# A minibinder for an RVT_3 domain from Cephalotus follicularis

The binder covers an exposed strand edge, a nearby loop and the face of an adjacent helix on its target, an RVT_3 domain-containing protein from Cephalotus follicularis. Every structure and binding effect described here is a computational prediction, not a measurement.

Target sequence: MPGEGKLNYDGAVYRNGSCSEAGWVFRDCEDVFIAATNLRIVPQKDPPTTEALAIYYGILRGKRRGYHCLIVESDAWVIVEAIKNSDPCAAAYGNIIDDIRELKMEFEICVFRYISKEDNNLAHITTSFVKESIVE

Starting binder, 84 residues: EVNIEIENKGGVLRVKVKASEKNRRIARKLAESAVRKVQKKDASNKKSIDKAVAEIFKFIKELVKKNKSTYPTYSIEFKIKKSR

Here is the predicted structure of the unmutated complex.
């Protein structure tokens, strides 16, 4: 259906990397592939900040694609719960959580669902680059 | 920096790769190789589309790693058409 979509996303932080990475896969409500893209985040952020930014940029991309109903599927339970519960213990990325909540309100429906890592495989592939070799 | 985007428009995959000019020819060859793999499979199958998209990302990511390009200067768009 037009205006309805599903978003799978992933964020990646590499032990010796110079950036974080994020990837997004959009599908329609019948799980047919619509689009996938990736982006480097400079400088590198810690894992929970990378996850929060990936969600924020993913929802923003969904808005720009014209979706007014969006299902966000995530294999990162902790960050999804922080979004739902306004958990103050996540102060390092709390501002990003606030931005996500504001952006959600621009949709008729924007909900989060949990999926297994196996079911999020294309998002992982879209996100993951081969590690840089570090010689030091 | 390399930014890769793949879109499915009516069963036709469009591949956009932002890459430096020196990587342009290699990126095109990799995208064309991935297109041939998709055209050999039944591209109406959802699993085949996912596999083709994954193959394209993997090939282009390996190109980026080998060339160590850190910033795109050009946007290259490839259209991958399903032949049935």
């Amino acid at each position: 259906m037009p205006g309805e979509g599903k978003l799978n996303y992933d964020g990646a932080v590499y032990r010796n990397g110079s950036c974080s990475e994020a990837g997004w896969v959009f599908r329609d409500c019948e799980d047919v592939f619509i689009a996938a893209t990736n982006l480097r985040i400079v400088p590198q952020k810690d894992p929970p900040t990378t996850e929060a930014l990936a969600i924020y940029y993913g929802i923003l991309r969904g808005k720009r694609r014209g979706y007014h109903c969006l299902i966000v599927e995530s294999d990162a339970w902790v960050i999804v719960e922080a979004i739902k519960n306004s958990d103050p213990c996540a102060a390092a990325y709390g501002n990003i959580i606030d931005d996500i909540r504001e952006l959600k309100m621009e949709f008729e429906i924007c909900v989060f669902r949990y999926i297994s890592k196996e079911d999020n495989n294309l998002a992982h592939i879209t996100t993951s680059f081969v590690k840089e070799s570090i010689v030091e | 920096e390399v930014n890769i985007e793949i879109e499915n428009k009516g069963g036709v995959l469009r591949v956009k790769v932002k890459a430096s000019e020196k990587n342009r020819r290699i990126a095109r060859k990799l995208a064309e190789s991935a297109v041939r793999k998709v055209q050999k499979k039944d591209a109406s199958n959802k699993k085949s589309i996912d596999k083709a998209v994954a193959e394209i990302f993997k090939f282009i990511k390996e190109l980026v790693k080998k060339n160590k390009s850190t910033y795109p200067t050009y946007s290259i768009e490839f259209k991958i058409k399903k032949s049935r």

The binder's first strand pairs with the target's strand through backbone hydrogen bonds to I34, A36 and N38. The binder's second helix lies across target F33 and the helix bearing L122, I125 and F129. Each variant mutates the best design so far and is compared with it.

## K61F

Q: Binder K61, in the second helix, touches target F129 and hydrogen bonds to the backbone of I125 and S128. K61F: keep or toss, on predicted binding?

A: Keep; predicted binding improves. F61 gives up the hydrogen bonds and rests against target T126, S128 and F129, while binder F57 gains contact with target T37 and N38. A broad ring probably fills this space better than a flexible, charged chain. This becomes the best design so far.

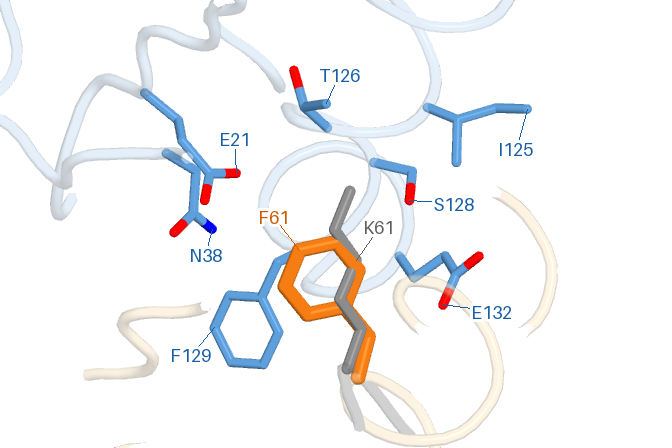
K61F with the old side chain in gray, the new one in orange and target residues in blue, including T126, S128 and F129. The close-ups each come from a single predicted structure, whose polar contacts are dashed; only those that persist from model to model count as bonds in the text.

## S69I+K82L

Q: Binder loop residues S69 and K82 make no lasting contact with the target. For S69I+K82L, which way does predicted binding move, if at all?

A: Upward: it improves, and both mutations are carried forward. Neither new side chain settles against the target. Elsewhere, binder K65 gains contact with target S133, while a few contacts fade, including the salt bridge from binder K46 to target D31. The contacts do not explain the gain, and neither mutation can be credited alone.

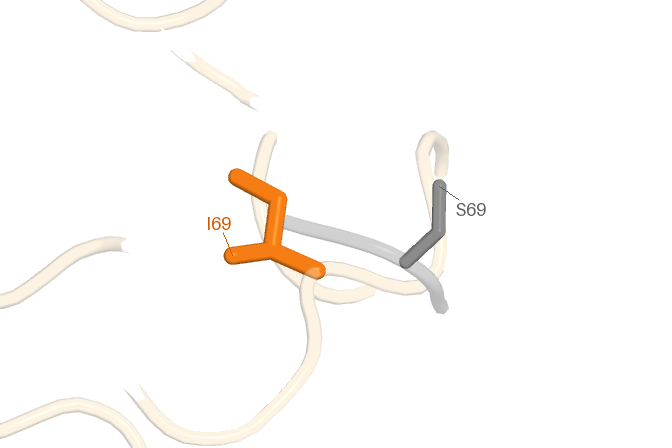
S69I, with no target residue near enough to be drawn.

## E7D

Q: Binder E7, in the first strand, forms a salt bridge with target R65. Does E7D reduce the binder's modelled hold on the target?

A: Yes, the predicted hold is reduced, so E7 stays. D7 still makes the salt bridge, so charge alone seems insufficient. The shorter aspartate may meet the arginine less comfortably, and it generally suits strands less well.

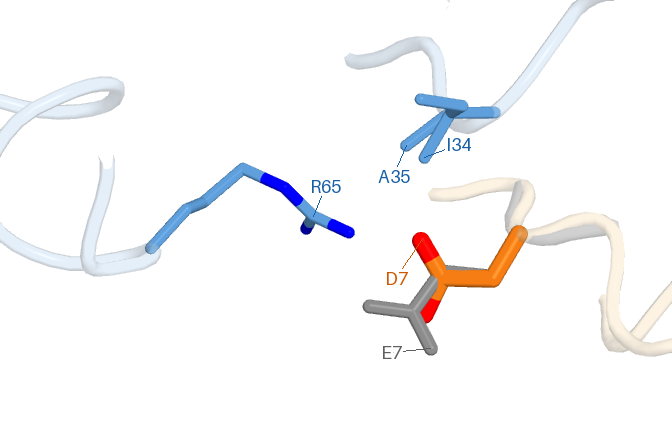
E7D beside target I34, A35 and R65.

## E7W

Q: E7W puts a large aromatic residue in place of the same glutamate that pairs with target R65. Would I regret ordering it?

A: Probably; predicted binding gets worse, and the variant is dropped. W7 leans on target A35 and the salt bridge disappears. Contact with a small alanine is likely poor compensation for the charge pair.

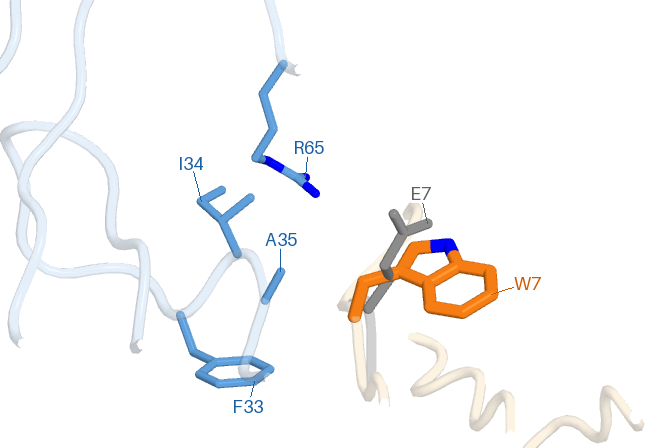
E7W with target F33, I34, A35 and R65.

## I6L

Q: Binder I6 touches target F33 and shares backbone hydrogen bonding with A36. I6L: keep or toss?

A: Toss; computed binding worsens. L6 retains both interactions, although distant binder K65 loses target S133. The local contacts offer no clear explanation. Isoleucine branches close to the backbone, which may better support the paired strand.

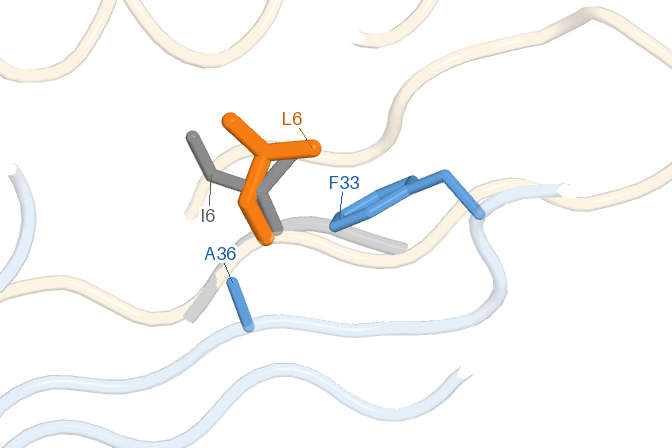
I6L next to target F33 and A36.

## I49R+T70E

Q: Binder I49, in the second helix, sits against target F33, while loop residue T70 has no regular target partner. What is the direction of any predicted change for I49R+T70E?

A: Sharply downward, and both mutations are discarded. R49 only grazes F33, E70 finds no partner, and binder K46 loses its contacts with target E30 and V32. Disturbed packing around F33 is a plausible cause, but this variant cannot separate the two mutations.

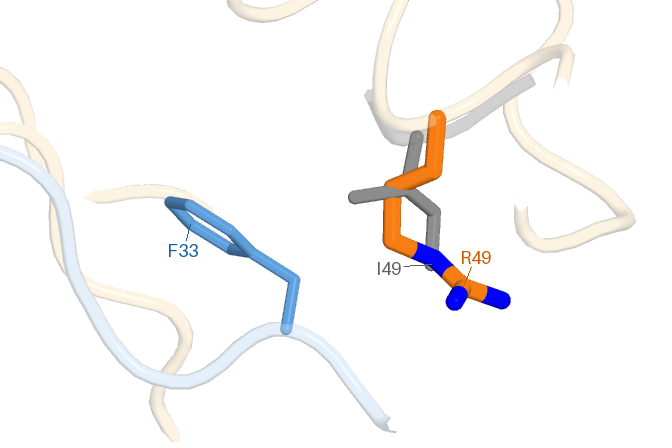
I49R beside target F33.

## E7L

Q: E7L replaces the binder's salt-bridge partner for target R65 with a medium-sized hydrophobic residue. Does that loosen the hold?

A: Yes, the modelled hold weakens, and E7 remains. Like tryptophan, L7 touches target A35 and cannot pair with R65. Since the smaller side chain also does worse, bulk is unlikely to be the whole problem.

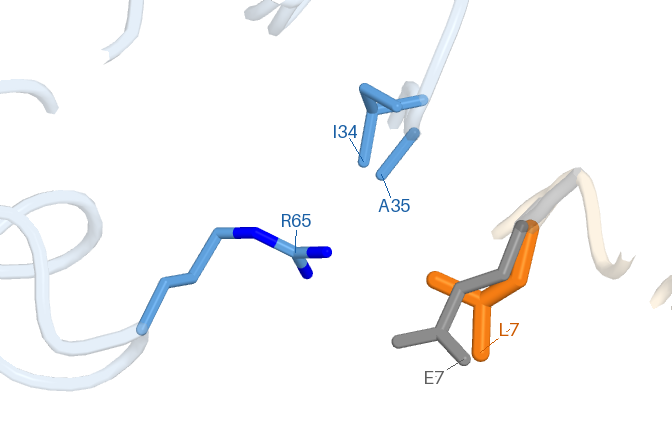
E7L with target I34, A35 and R65.

## F61T

Q: In the best design so far, binder F61 contacts target N38, T126, S128 and F129. Is F61T an order I would regret?

A: Probably; binding is expected to worsen, so F61 stays. T61 reaches only F129, and binder F57 loses target T37 and N38. Together with the lysine result, this suggests that a large nonpolar side chain helps span the target's strand and helix.

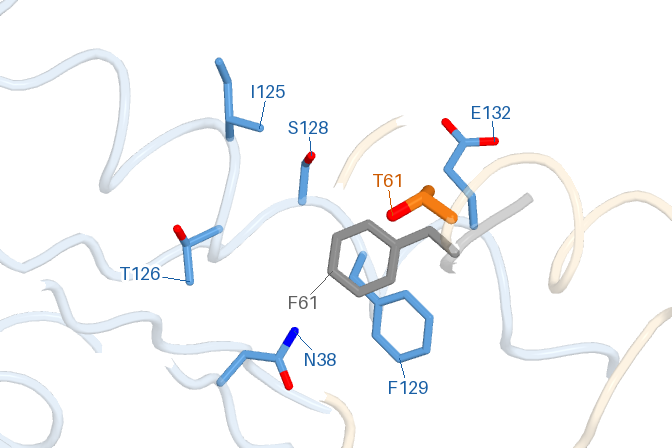
F61T among target N38, T126, S128 and F129.

## E5D

Q: Binder E5, in the first strand, lies against target T37. Keep or toss E5D?

A: Either; predicted binding is about the same, and the best design so far keeps E5. D5 still touches T37. Binder V2 gains contacts with target N38 and F129 as binder F57 loses T37 and N38, changes that may roughly cancel.

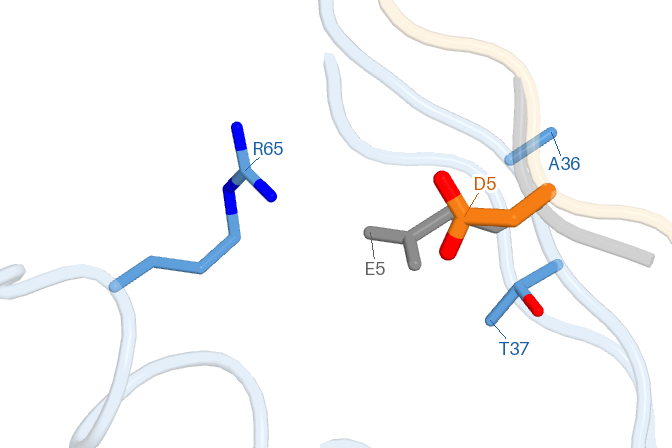
E5D near target A36, T37 and R65.

## N3L

Q: Binder N3, early in the first strand, hydrogen bonds to the backbone of target N38. Which way, if any, does N3L shift predicted binding?

A: Upward: it improves, making this the best design so far. L3 pairs with N38 backbone to backbone, and its side chain nestles against target N38 and F129. Binder E1 gains backbone pairing with target R40, and binder E5 a hydrogen bond to T37. Despite a few lost contacts, leucine seems to extend the strand pairing while covering hydrophobic surface on the helix.

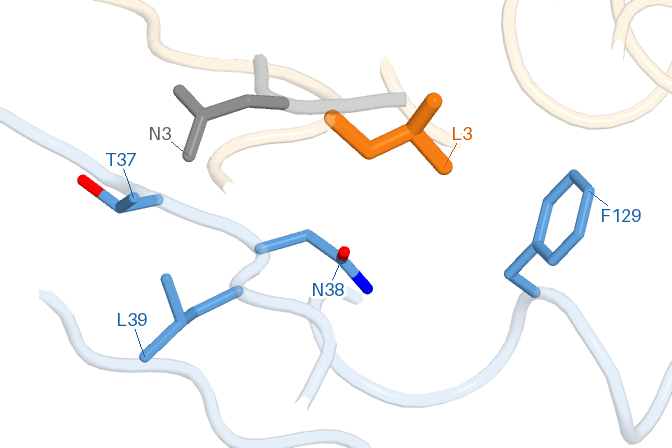
N3L with target T37, N38, L39 and F129.

## E7Y

Q: E7Y exchanges the binder glutamate that bridges to target R65 for a ring with a hydroxyl group. Is the hold reduced?

A: Yes, the predicted hold is greatly reduced, and the mutation is rejected. Y7 rests on target A35 with no salt bridge. Every replacement tried here does worse, suggesting that both glutamate's charge and its reach matter. The contacts do not show why tyrosine costs so much.

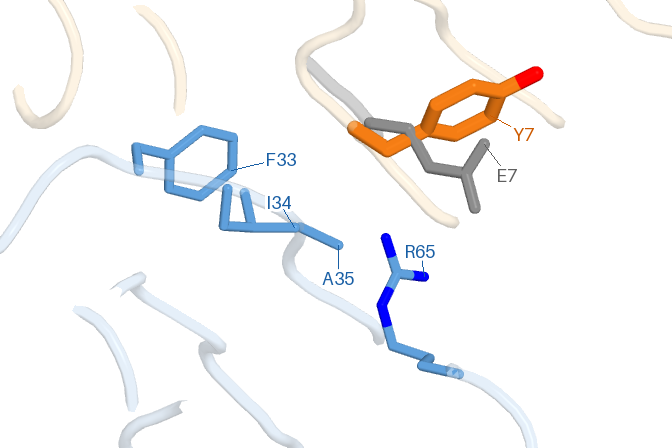
E7Y beside target F33, I34, A35 and R65.

## I49R

Q: This time binder I49, which presses against target F33, is mutated alone. Would I regret ordering I49R?

A: Very likely; predicted binding gets much worse, so I49 stays. R49 makes only glancing contact with F33. Binder K46 again loses target E30 and V32, and now sits near the like charge of target R27. The arginine is enough for a large loss without T70E, probably because it removes hydrophobic cover from F33 and unsettles the nearby loop contacts.

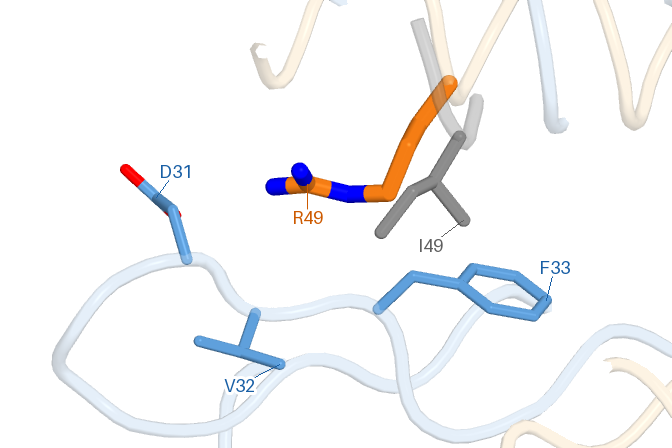
I49R with target D31, V32 and F33.

## V2L+Y71P

Q: Binder V2, in the first strand, touches target T37, and binder loop residue Y71 lies against target R40. V2L+Y71P: keep or toss?

A: Toss; computed binding worsens greatly. L2 merely brushes target N38 and L39, P71 hardly reaches R40, and binder L3 loses target F129. This end of the interface appears to loosen, though the blame cannot be divided between the mutations.

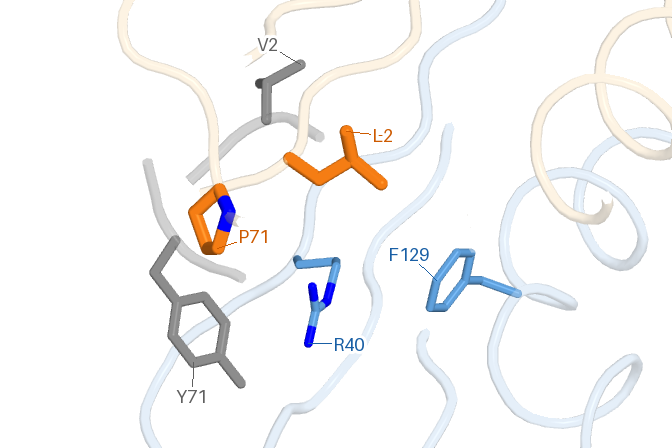
V2L+Y71P near target R40 and F129, with the old binder overlaid on the new pose.

## E5D+Y71P

Q: Binder E5 now hydrogen bonds to target T37 and forms a salt bridge with target R61, while binder Y71 contacts target R40. Which way does predicted binding go with E5D+Y71P?

A: Downward: it deteriorates, and neither mutation is kept. D5 preserves both interactions, but P71 again has little contact with R40. Because E5D alone was roughly neutral, losing the tyrosine ring against the arginine is the likelier cause. That remains an inference, since E5D was tested alone before N3L was added.

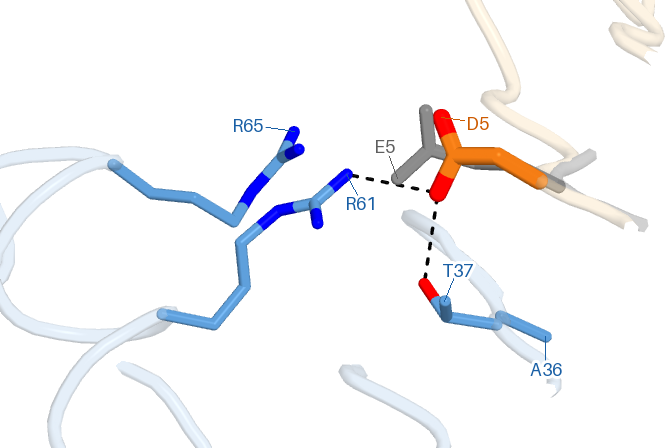
E5D with target A36, T37, R61 and R65.

## I80L

Q: Binder I80, in the third strand, has no persistent contact with the target. Does I80L reduce the hold?

A: Yes, the predicted hold is reduced, and I80 is retained. L80 also stays clear of the target, so the contacts give no explanation. An effect on the binder's own sheet is possible.

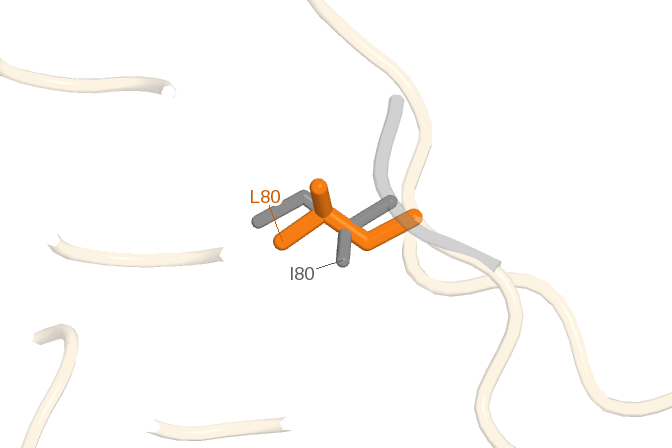
I80L, with no target residue within drawing range.

## K46V+K65Y

Q: In the binder's second helix, K46 hydrogen bonds to the backbone of target E30 and touches D31 and V32. Binder K65 hydrogen bonds to the backbone of target F129 and touches F129 and E132. Would I regret ordering K46V+K65Y?

A: Very likely; modelled binding is far worse, and both lysines stay. V46 still touches D31 and V32 but loses the hydrogen bond. Y65 keeps contact with F129 and hydrogen bonds to target E21, but gives up the backbone bond and E132. Binder L3 also loses F129. Both lysines lie near acidic target residues, so removing their charge may hurt, though neither is tested alone.

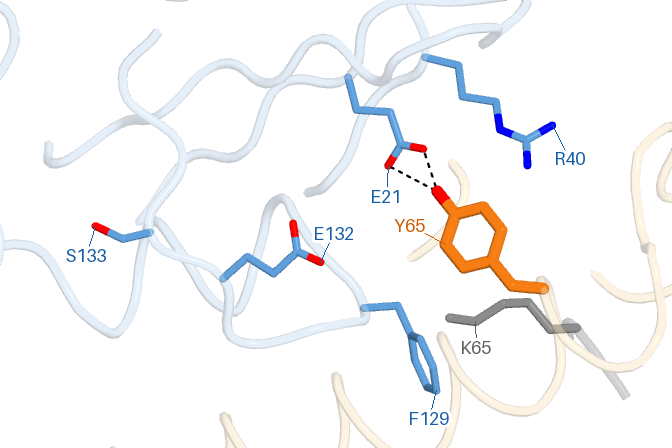
K65Y with target E21, R40, F129, E132 and S133.

## D50E

Q: Binder D50, in the second helix, forms a salt bridge with target R27 and touches L122. Keep or toss D50E?

A: Toss; predicted binding worsens. E50 maintains both contacts, but farther along the helix binder K65 loses its hold on target F129. The longer side chain may nudge the helix out of position.

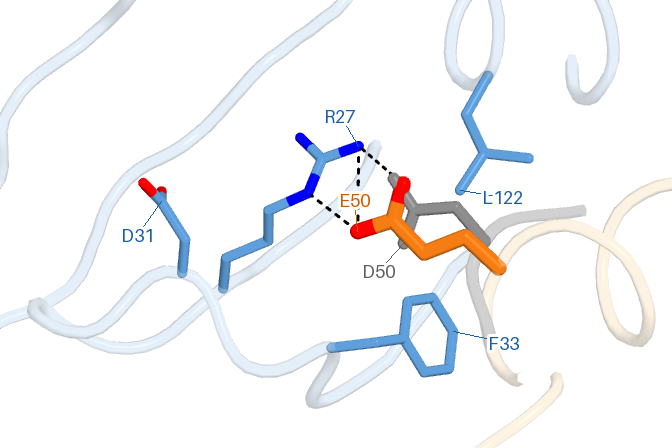
D50E among target R27, D31, F33 and L122.

## What this target wants from a binder

The best design overall carries N3L+K61F+S69I+K82L. It is predicted to bind far better than the starting design, and its interface is modelled with confidence.

Final binder: EVLIEIENKGGVLRVKVKASEKNRRIARKLAESAVRKVQKKDASNKKSIDKAVAEIFKFIFELVKKNKITYPTYSIEFKIKLSR

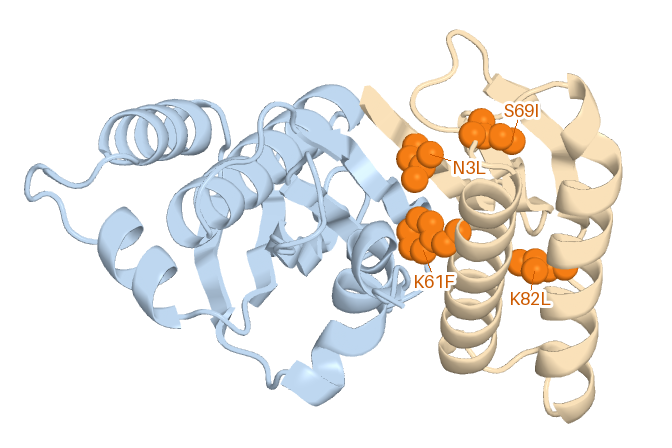
The final complex, with the target in pale blue, the binder in pale orange and side chains that differ from the start as orange spheres.

The predictions favor a binder strand paired along the target's edge from I34 to R40, supported by hydrophobic packing at two sites. Around target F129, they favor leucine at binder position 3 and phenylalanine at 61. Around target F33, they favor isoleucine at binder positions 6 and 49. Binder V53, A54 and F57 add nonpolar contact with the target's helix, though they are never varied.

Among the charged contacts, the predictions favor glutamate at binder position 7 for target R65 and aspartate at 50 for target R27. Binder position 5 appears to accept either acid. Binder V2, K46, K65 and Y71 are best retained, on the weaker evidence of paired mutations. Away from the interface, I80 is preferred to leucine, and I69 and L82 are favored as a pair for unclear reasons.

The predictions argue against arginine at binder position 49, a small polar residue at 61, and trading the salt bridge at 7 for hydrophobic contact. Even conservative swaps deserve caution: I6L, E7D and D50E all keep their local contacts, yet each is predicted to bind worse.